# Designing a minibinder against a Streptomyces pyridoxamine 5'-phosphate oxidase family protein

The target is a pyridoxamine 5'-phosphate oxidase family protein from Streptomyces.

Target sequence: MLTNDGFRSLDRPECLRLLAEVPVGRVVYTRQALPAVLPVNFALDPDSSVLLRTSAGSDLVRAVDGVVVAFEADAFDARSRSGWSVVVTGQARVVTDPAEHERLLRTGPHSWMPIRDDVFIRIESAMVTGRELVDLRTTAG

Starting binder sequence: NNSDEDAKFEVIVDVVDKDGEKLRGILEVENKKELDFLLSFLIFQAEGEYADVIDRYSITVKKL

Computed backbone of the complex, before any changes:
Amino acid sequence: MLTNDGFRSLDRPECLRLLAEVPVGRVVYTRQALPAVLPVNFALDPDSSVLLRTSAGSDLVRAVDGVVVAFEADAFDARSRSGWSVVVTGQARVVTDPAEHERLLRTGPHSWMPIRDDVFIRIESAMVTGRELVDLRTTAG
Amino acid sequence: NNSDEDAKFEVIVDVVDKDGEKLRGILEVENKKELDFLLSFLIFQAEGEYADVIDRYSITVKKL
């Protein structure tokens, strides 16, 4: 569905499909009573959770465990003036189950920086919203 | 246009962590814009999120 400004609202399945197409998103959380935004590598789990990888000593781990956060990813092509953005809102939890941790070491998300002793954070996809920018000239035909 | 002149790159990241372990990552990107983003993001990770675990790192770029 198009809106008046050329944006189309995306449903949940489409949002989740689009998230799988990009390797980096932004976690939005609270650190020391201030808003923080951290670009991260991520992946989607088969249960549609957003999975992050970070270091065990990261302030991110302490700041988000058990807390509702936002996660945003997007792709935009300035040449075609098209693109999309998706926001996931849900509770973040540190992955503590050893079997799950071992699985995630194999399946990802994979950090571009090679590092050991990674920690995984799972963000529930409790609320998923998305918008797509479409070239209005294309829709006129 | 820029897409017609883009070159592919291989990026090799070598890390020595603070325990002395050596780690290597190899990544490919399709053009200069992706290379610029990847290099910036790698430095951002190394100097921020992973600063307390990395002793030293190097990034090697090969034009394919």

All structures, and the effect of every substitution, are inferred from computer predictions rather than measured.

## Design 1: F41M and E49D

Is the variant with F41M and E49D a gain or a loss for predicted binding?

Prediction: Seemingly a loss, so the starting design remains the running best. In the binder's helix, Met41 keeps phenylalanine's contacts with target Val24, Pro39 and Trp112 but misses Val40. In the following loop, the shorter Asp49 hydrogen-bonds to target Ser58 instead of Thr54 and touches Leu38. Either the missing ring or the shorter reach could be responsible.

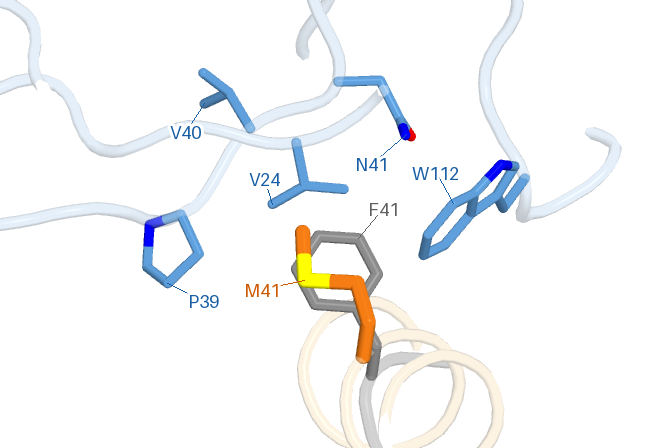
F41M near target Val24, Pro39, Val40 and Trp112, with the old side chain gray, the new one orange and target residues blue. Throughout, dashed lines are the polar contacts of just the one model drawn; a bond that most other predictions lack is treated as absent in the text.

## Design 2: L42N

Does L42N help or harm modelled binding?

Prediction: It harms it and is dropped. Leu42, in the binder's helix, rests against target Trp112 and Met113. Asn42 still touches Met113 but trades the packing against Trp112 for a hydrogen bond to its backbone, while binder Gln45 loses its bond to the Met113 backbone. A polar amide is probably a poor partner for these greasy side chains.

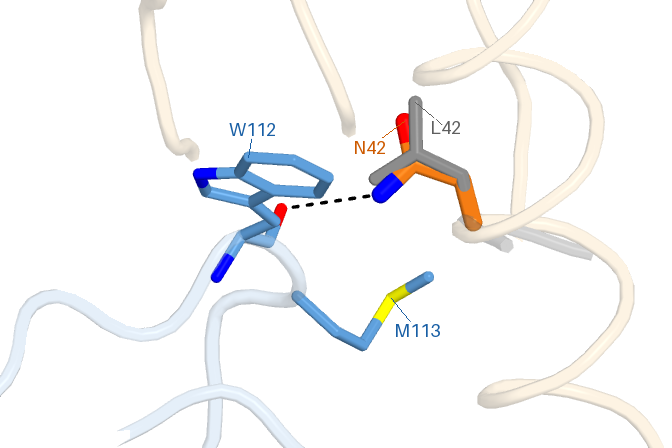
L42N beside target Trp112 and Met113.

## Design 3: N1Q and E49Q

How is predicted binding affected by N1Q and E49Q?

Prediction: It isn't, really, and neither is kept. Binder position 1 has no lasting contact with the target in either form. Gln49 preserves glutamate's hydrogen bond to target Thr54 and also meets Leu38. The amide offers similar reach without the charge, which suggests that a negative charge is dispensable at this loop position.

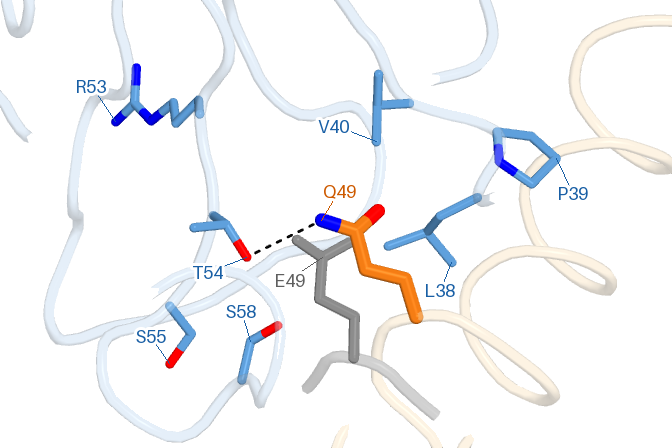
E49Q with target Leu38, Thr54 and their neighbours.

## Design 4: L42Y and Q45N

Is it true that L42Y with Q45N would leave modelled binding unaffected?

Prediction: No, binding is expected to drop sharply, and the running best stands. Both original helix residues touch target Met113. Binder Leu42 also meets target Trp112, while binder Gln45 hydrogen-bonds to target Asn41 and the Met113 backbone. The variant cannot be placed reliably on the target, so its contacts are unknown. Crowding by tyrosine and the shorter reach of asparagine are both possible causes.

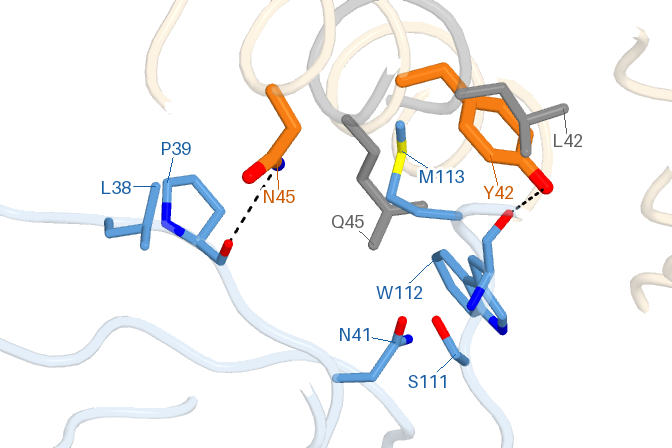
L42Y and Q45N near target Asn41, Trp112 and Met113.

## Design 5: L23I and F37I

You need a binder predicted to be at least as good as the running best. Does L23I with F37I clear that bar?

Prediction: No, it falls short and is set aside. On the binder's second strand, Ile23 retains leucine's contacts with target Pro114, Ile115 and Arg116. In the helix, Phe37 lies against target Val24 and Trp112, whereas Ile37 makes no consistent contact. The lost aromatic packing is the likelier cause, though the substitutions are not tested separately.

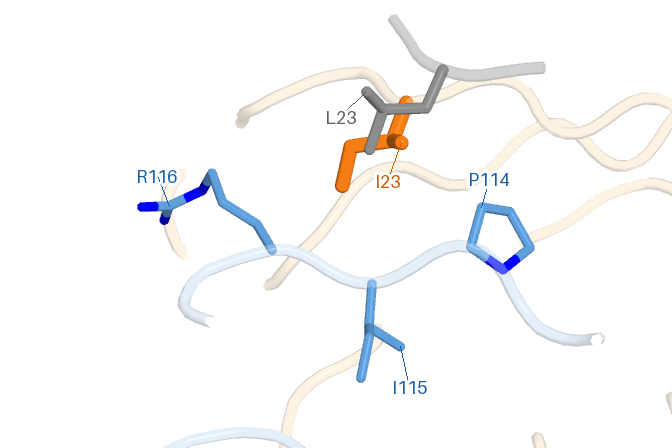
L23I alongside target Pro114, Ile115 and Arg116.

## Design 6: L27P

How would you characterise the computed outcome of L27P?

Prediction: Impaired binding, so Leu27 stays. Both leucine and proline touch target Trp112 from the binder's second strand, but with proline, binder Gln45 loses its packing and backbone hydrogen bond with target Met113. Proline lacks a backbone NH and often distorts strands, which might explain an effect spreading to the helix.

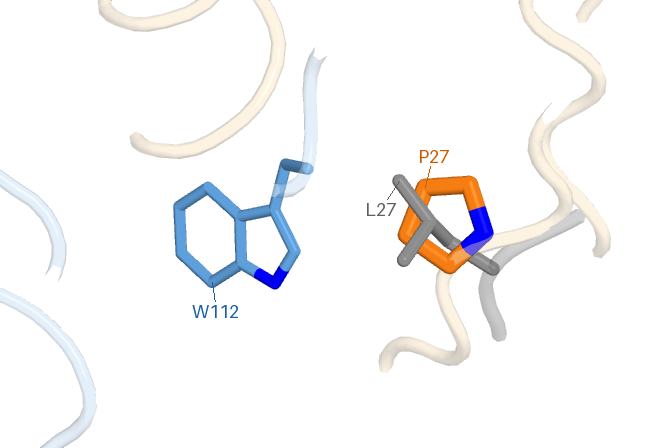
L27P next to target Trp112.

## Design 7: G25V and L38M

In your view, is G25V with L38M a gain or a loss for predicted binding?

Prediction: Seemingly neither, and the pair is not carried forward. On the binder's second strand, Val25 settles against target Pro114, which glycine only grazes. In the helix, Met38 meets target Trp112 as leucine does. Binder Glu21 gains a salt bridge to target Arg116, while binder Gln45 loses its bond to the target's Met113 backbone. These changes may offset each other.

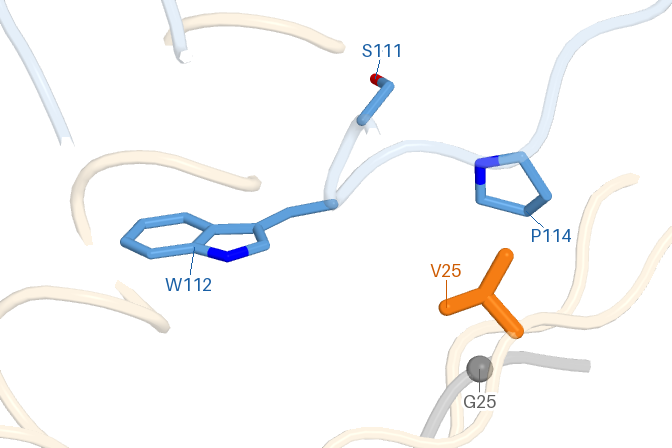
G25V near target Ser111, Trp112 and Pro114.

## Design 8: L27A and L38V

Put plainly, do L27A and L38V help or harm modelled binding?

Prediction: They harm it, and both leucines remain. From the binder's strand and helix, these leucines converge on target Trp112. Val38 still reaches it, but Ala27 hardly does. Binder Val13 also loses contact with target Met113, and binder Gln45 its bond to that residue's backbone. Together, the smaller side chains probably cover the broad indole ring less well.

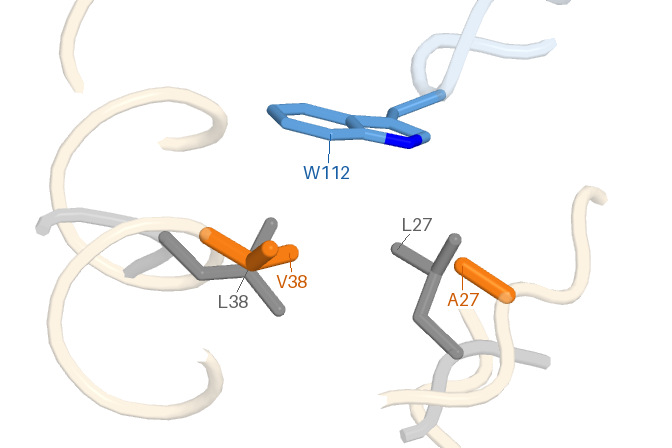
L27A and L38V around target Trp112.

## Design 9: V13I and F44H

How do V13I and F44H affect predicted binding?

Prediction: Positively, and this becomes the running best. On the binder's first strand, Ile13 keeps valine's contacts with target Met113 and Pro114. In the helix, His44 lies against target Pro39 as phenylalanine does.

The differences appear elsewhere. Binder Phe41 now reaches target Asn41, binder Glu49 meets target Leu60, and binder Tyr50 hydrogen-bonds to target Thr54. Meanwhile, binder Gln45 loses its hydrogen bonds to target Asn41 and Met113, and binder Ile54 leaves Met113. Isoleucine's extra carbon may improve the fit, but the contacts do not show which substitution deserves credit.

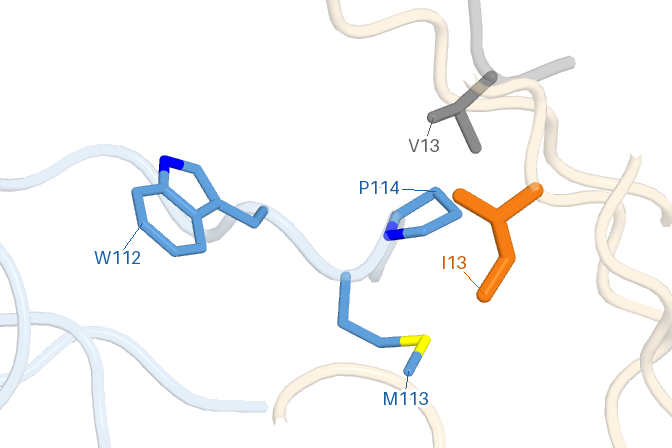
V13I beside target Trp112, Met113 and Pro114.

## Design 10: R24E and Y50E

Is it true that R24E and Y50E would make no difference to computed binding?

Prediction: No, binding is expected to fall steeply, and neither is kept. Position 24, on the binder's second strand, only brushes target Pro114 before and after. In the binder's loop, Tyr50 nestles among target Thr54, Ser55, Ser58, Met113 and Ile115, whereas Glu50 makes only a hydrogen bond to Ser55. Losing the ring probably matters most, although the charge reversal at position 24 may contribute.

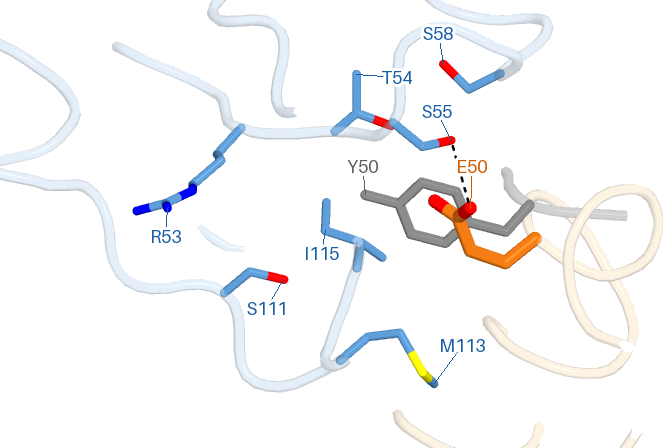
Y50E among target Thr54, Ser55, Ser58, Met113 and Ile115.

## Design 11: Y50F

Is the Y50F variant predicted to be at least as good as the running best?

Prediction: Yes, it surpasses it, and Phe50 joins Ile13 and His44 in the new running best. Removing the hydroxyl ends the hydrogen bond to target Thr54, but the ring keeps all its packing partners. That bond may not repay the cost of stripping water from the hydroxyl in a partly hydrophobic site.

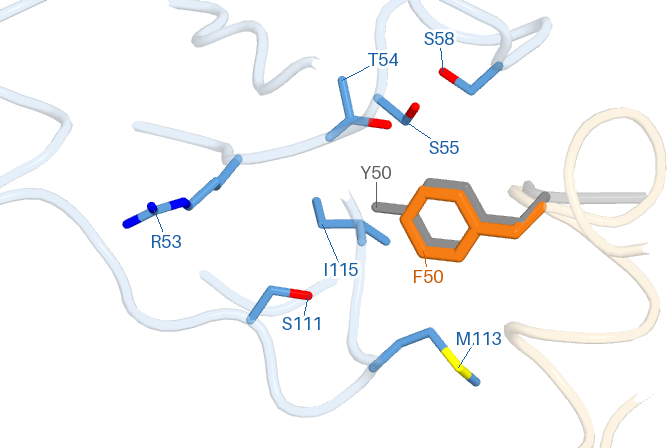
Y50F among target Thr54, Ser55, Ser58, Met113 and Ile115.

## Design 12: L27N

How would you describe the modelled outcome of L27N?

Prediction: Impaired binding, so the running best is unchanged. Like leucine, binder Asn27 touches target Trp112, and it adds a hydrogen bond to that residue's backbone. The contacts alone do not explain the loss. Taken with the proline and alanine designs, it suggests that this strand position needs leucine's larger nonpolar surface.

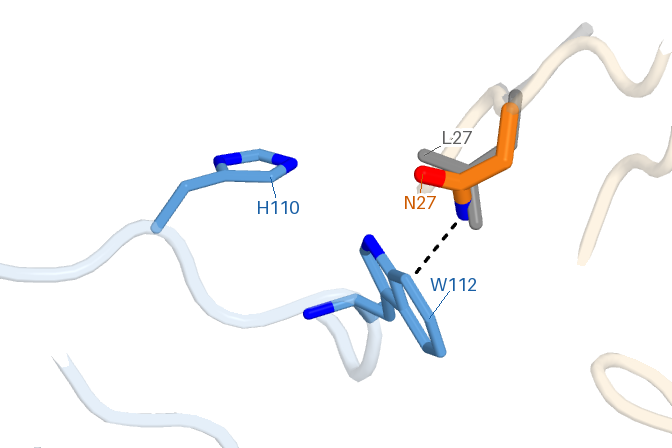
L27N near target His110 and Trp112.

## Design 13: A51K

Would you call A51K a gain or a loss for predicted binding?

Prediction: Seemingly a wash, and alanine is retained. Ala51, in the binder's loop, has no persistent target contact, and Lys51 only skims target Asp59. The opposite charges form no salt bridge, perhaps because the flexible lysine remains mostly in water.

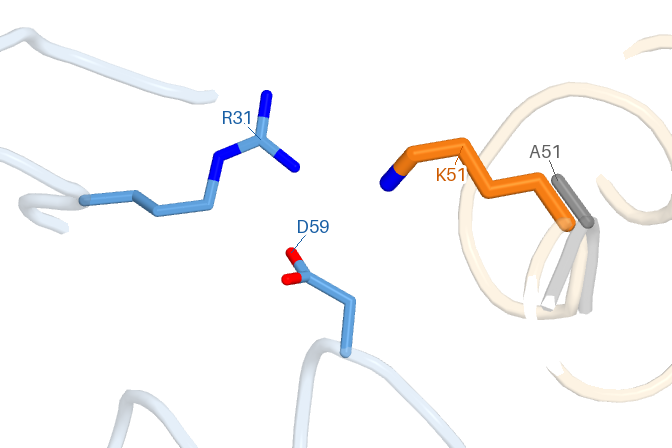
A51K with target Arg31 and Asp59.

## Design 14: L42W

Does L42W help or harm computed binding?

Prediction: It harms it greatly and is discarded. Binder Trp42 keeps leucine's contacts with target Trp112 and Met113, reaches Pro114 and hydrogen-bonds to the Trp112 backbone. However, binder Ile13, Glu49 and Phe50 lose touch with target Met113, Leu60 and Ser58, respectively. The bulky indole may act as a wedge, making local contacts at the expense of the wider fit.

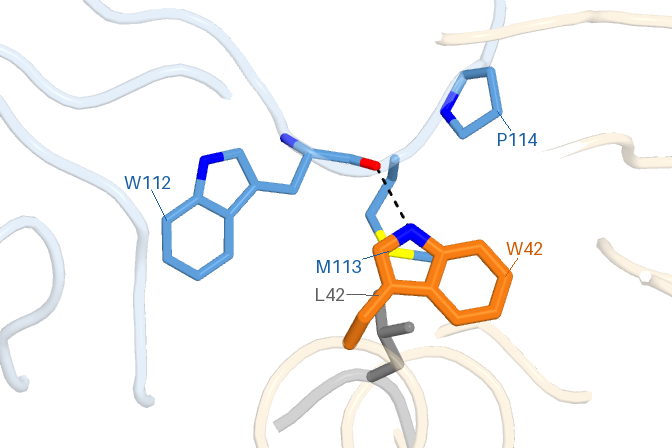
L42W against target Trp112, Met113 and Pro114.

## Design 15: I13L and F50Y

How is modelled binding affected by I13L and F50Y?

Prediction: Very negatively, so the running best stands. Binder Leu13 touches target Met113 and Pro114 as isoleucine does. Binder Tyr50 exchanges packing against target Thr54 for a hydrogen bond, and binder Gln45 gains a bond to the target's Pro39 backbone. F50Y reverses the favorable substitution of design 11. The size of this loss hints that leucine's different branching also costs something, though its contacts do not reveal why.

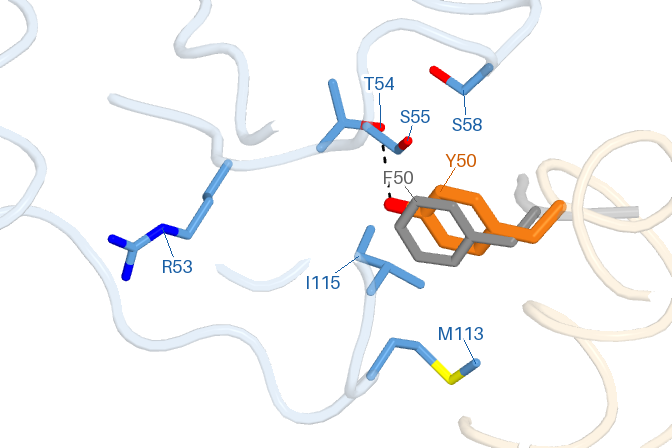
F50Y near target Thr54, Ser55, Ser58, Met113 and Ile115.

## Design 16: F50E

Is it true that F50E would leave predicted binding unaffected?

Prediction: No, binding is expected to drop a long way, and Phe50 stays. Binder Glu50 hydrogen-bonds to target Thr54 and Ser55, and binder Gln45 to the target's Pro39 backbone. All the ring's packing disappears, including that against target Met113 and Ile115. Here glutamate is tested alone, and its polar bonds apparently cannot replace the aromatic surface.

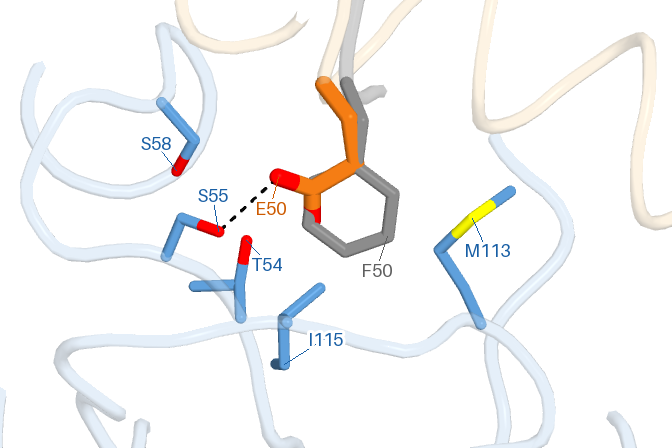
F50E near target Thr54, Ser55, Ser58, Met113 and Ile115.

## The final design

The overall best is design 11, which carries V13I, F44H and Y50F. It is predicted to bind far better than the starting design, and its interface is modelled with confidence.

Final sequence: NNSDEDAKFEVIIDVVDKDGEKLRGILEVENKKELDFLLSFLIHQAEGEFADVIDRYSITVKKL

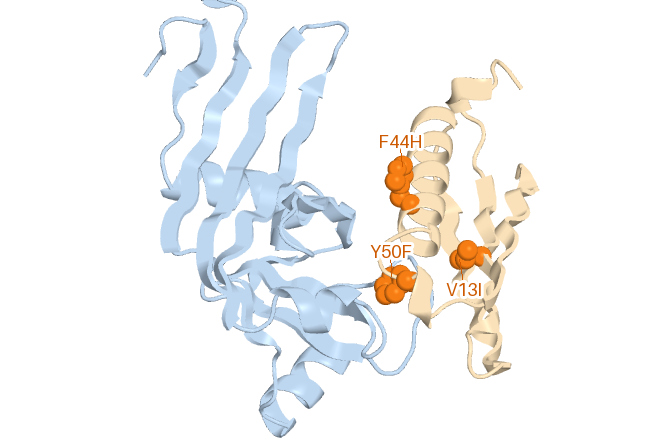
The final complex, with the target pale blue, the binder pale orange and the side chains from V13I, F44H and Y50F as orange spheres.

## What this target wants from a binder

The predictions favor a close hydrophobic fit around the target loop from Trp112 to Ile115. Binder Leu27, Phe37, Leu38, Phe41 and Leu42 surround target Trp112, while binder Ile13, Val15 and Leu23 cover target Pro114. Leucine fares best among the residues tried at binder positions 27 and 42. Phenylalanine appears worth keeping at 37 and 41, and Ile13 with His44 is favored, though this evidence comes from paired substitutions. At position 50, phenylalanine beats tyrosine and far outperforms glutamate.

Polar contacts complete the modelled interface. Binder Asp17 and Asp19, never varied, form salt bridges with target Arg116, and either glutamate or glutamine at binder position 49 can hydrogen-bond to target Thr54.

The predictions argue against proline, asparagine or probably a small side chain at binder position 27, asparagine or a bulky aromatic at 42, and glutamate at 50. At these positions, they favor well-fitted nonpolar side chains over additional hydrogen bonds.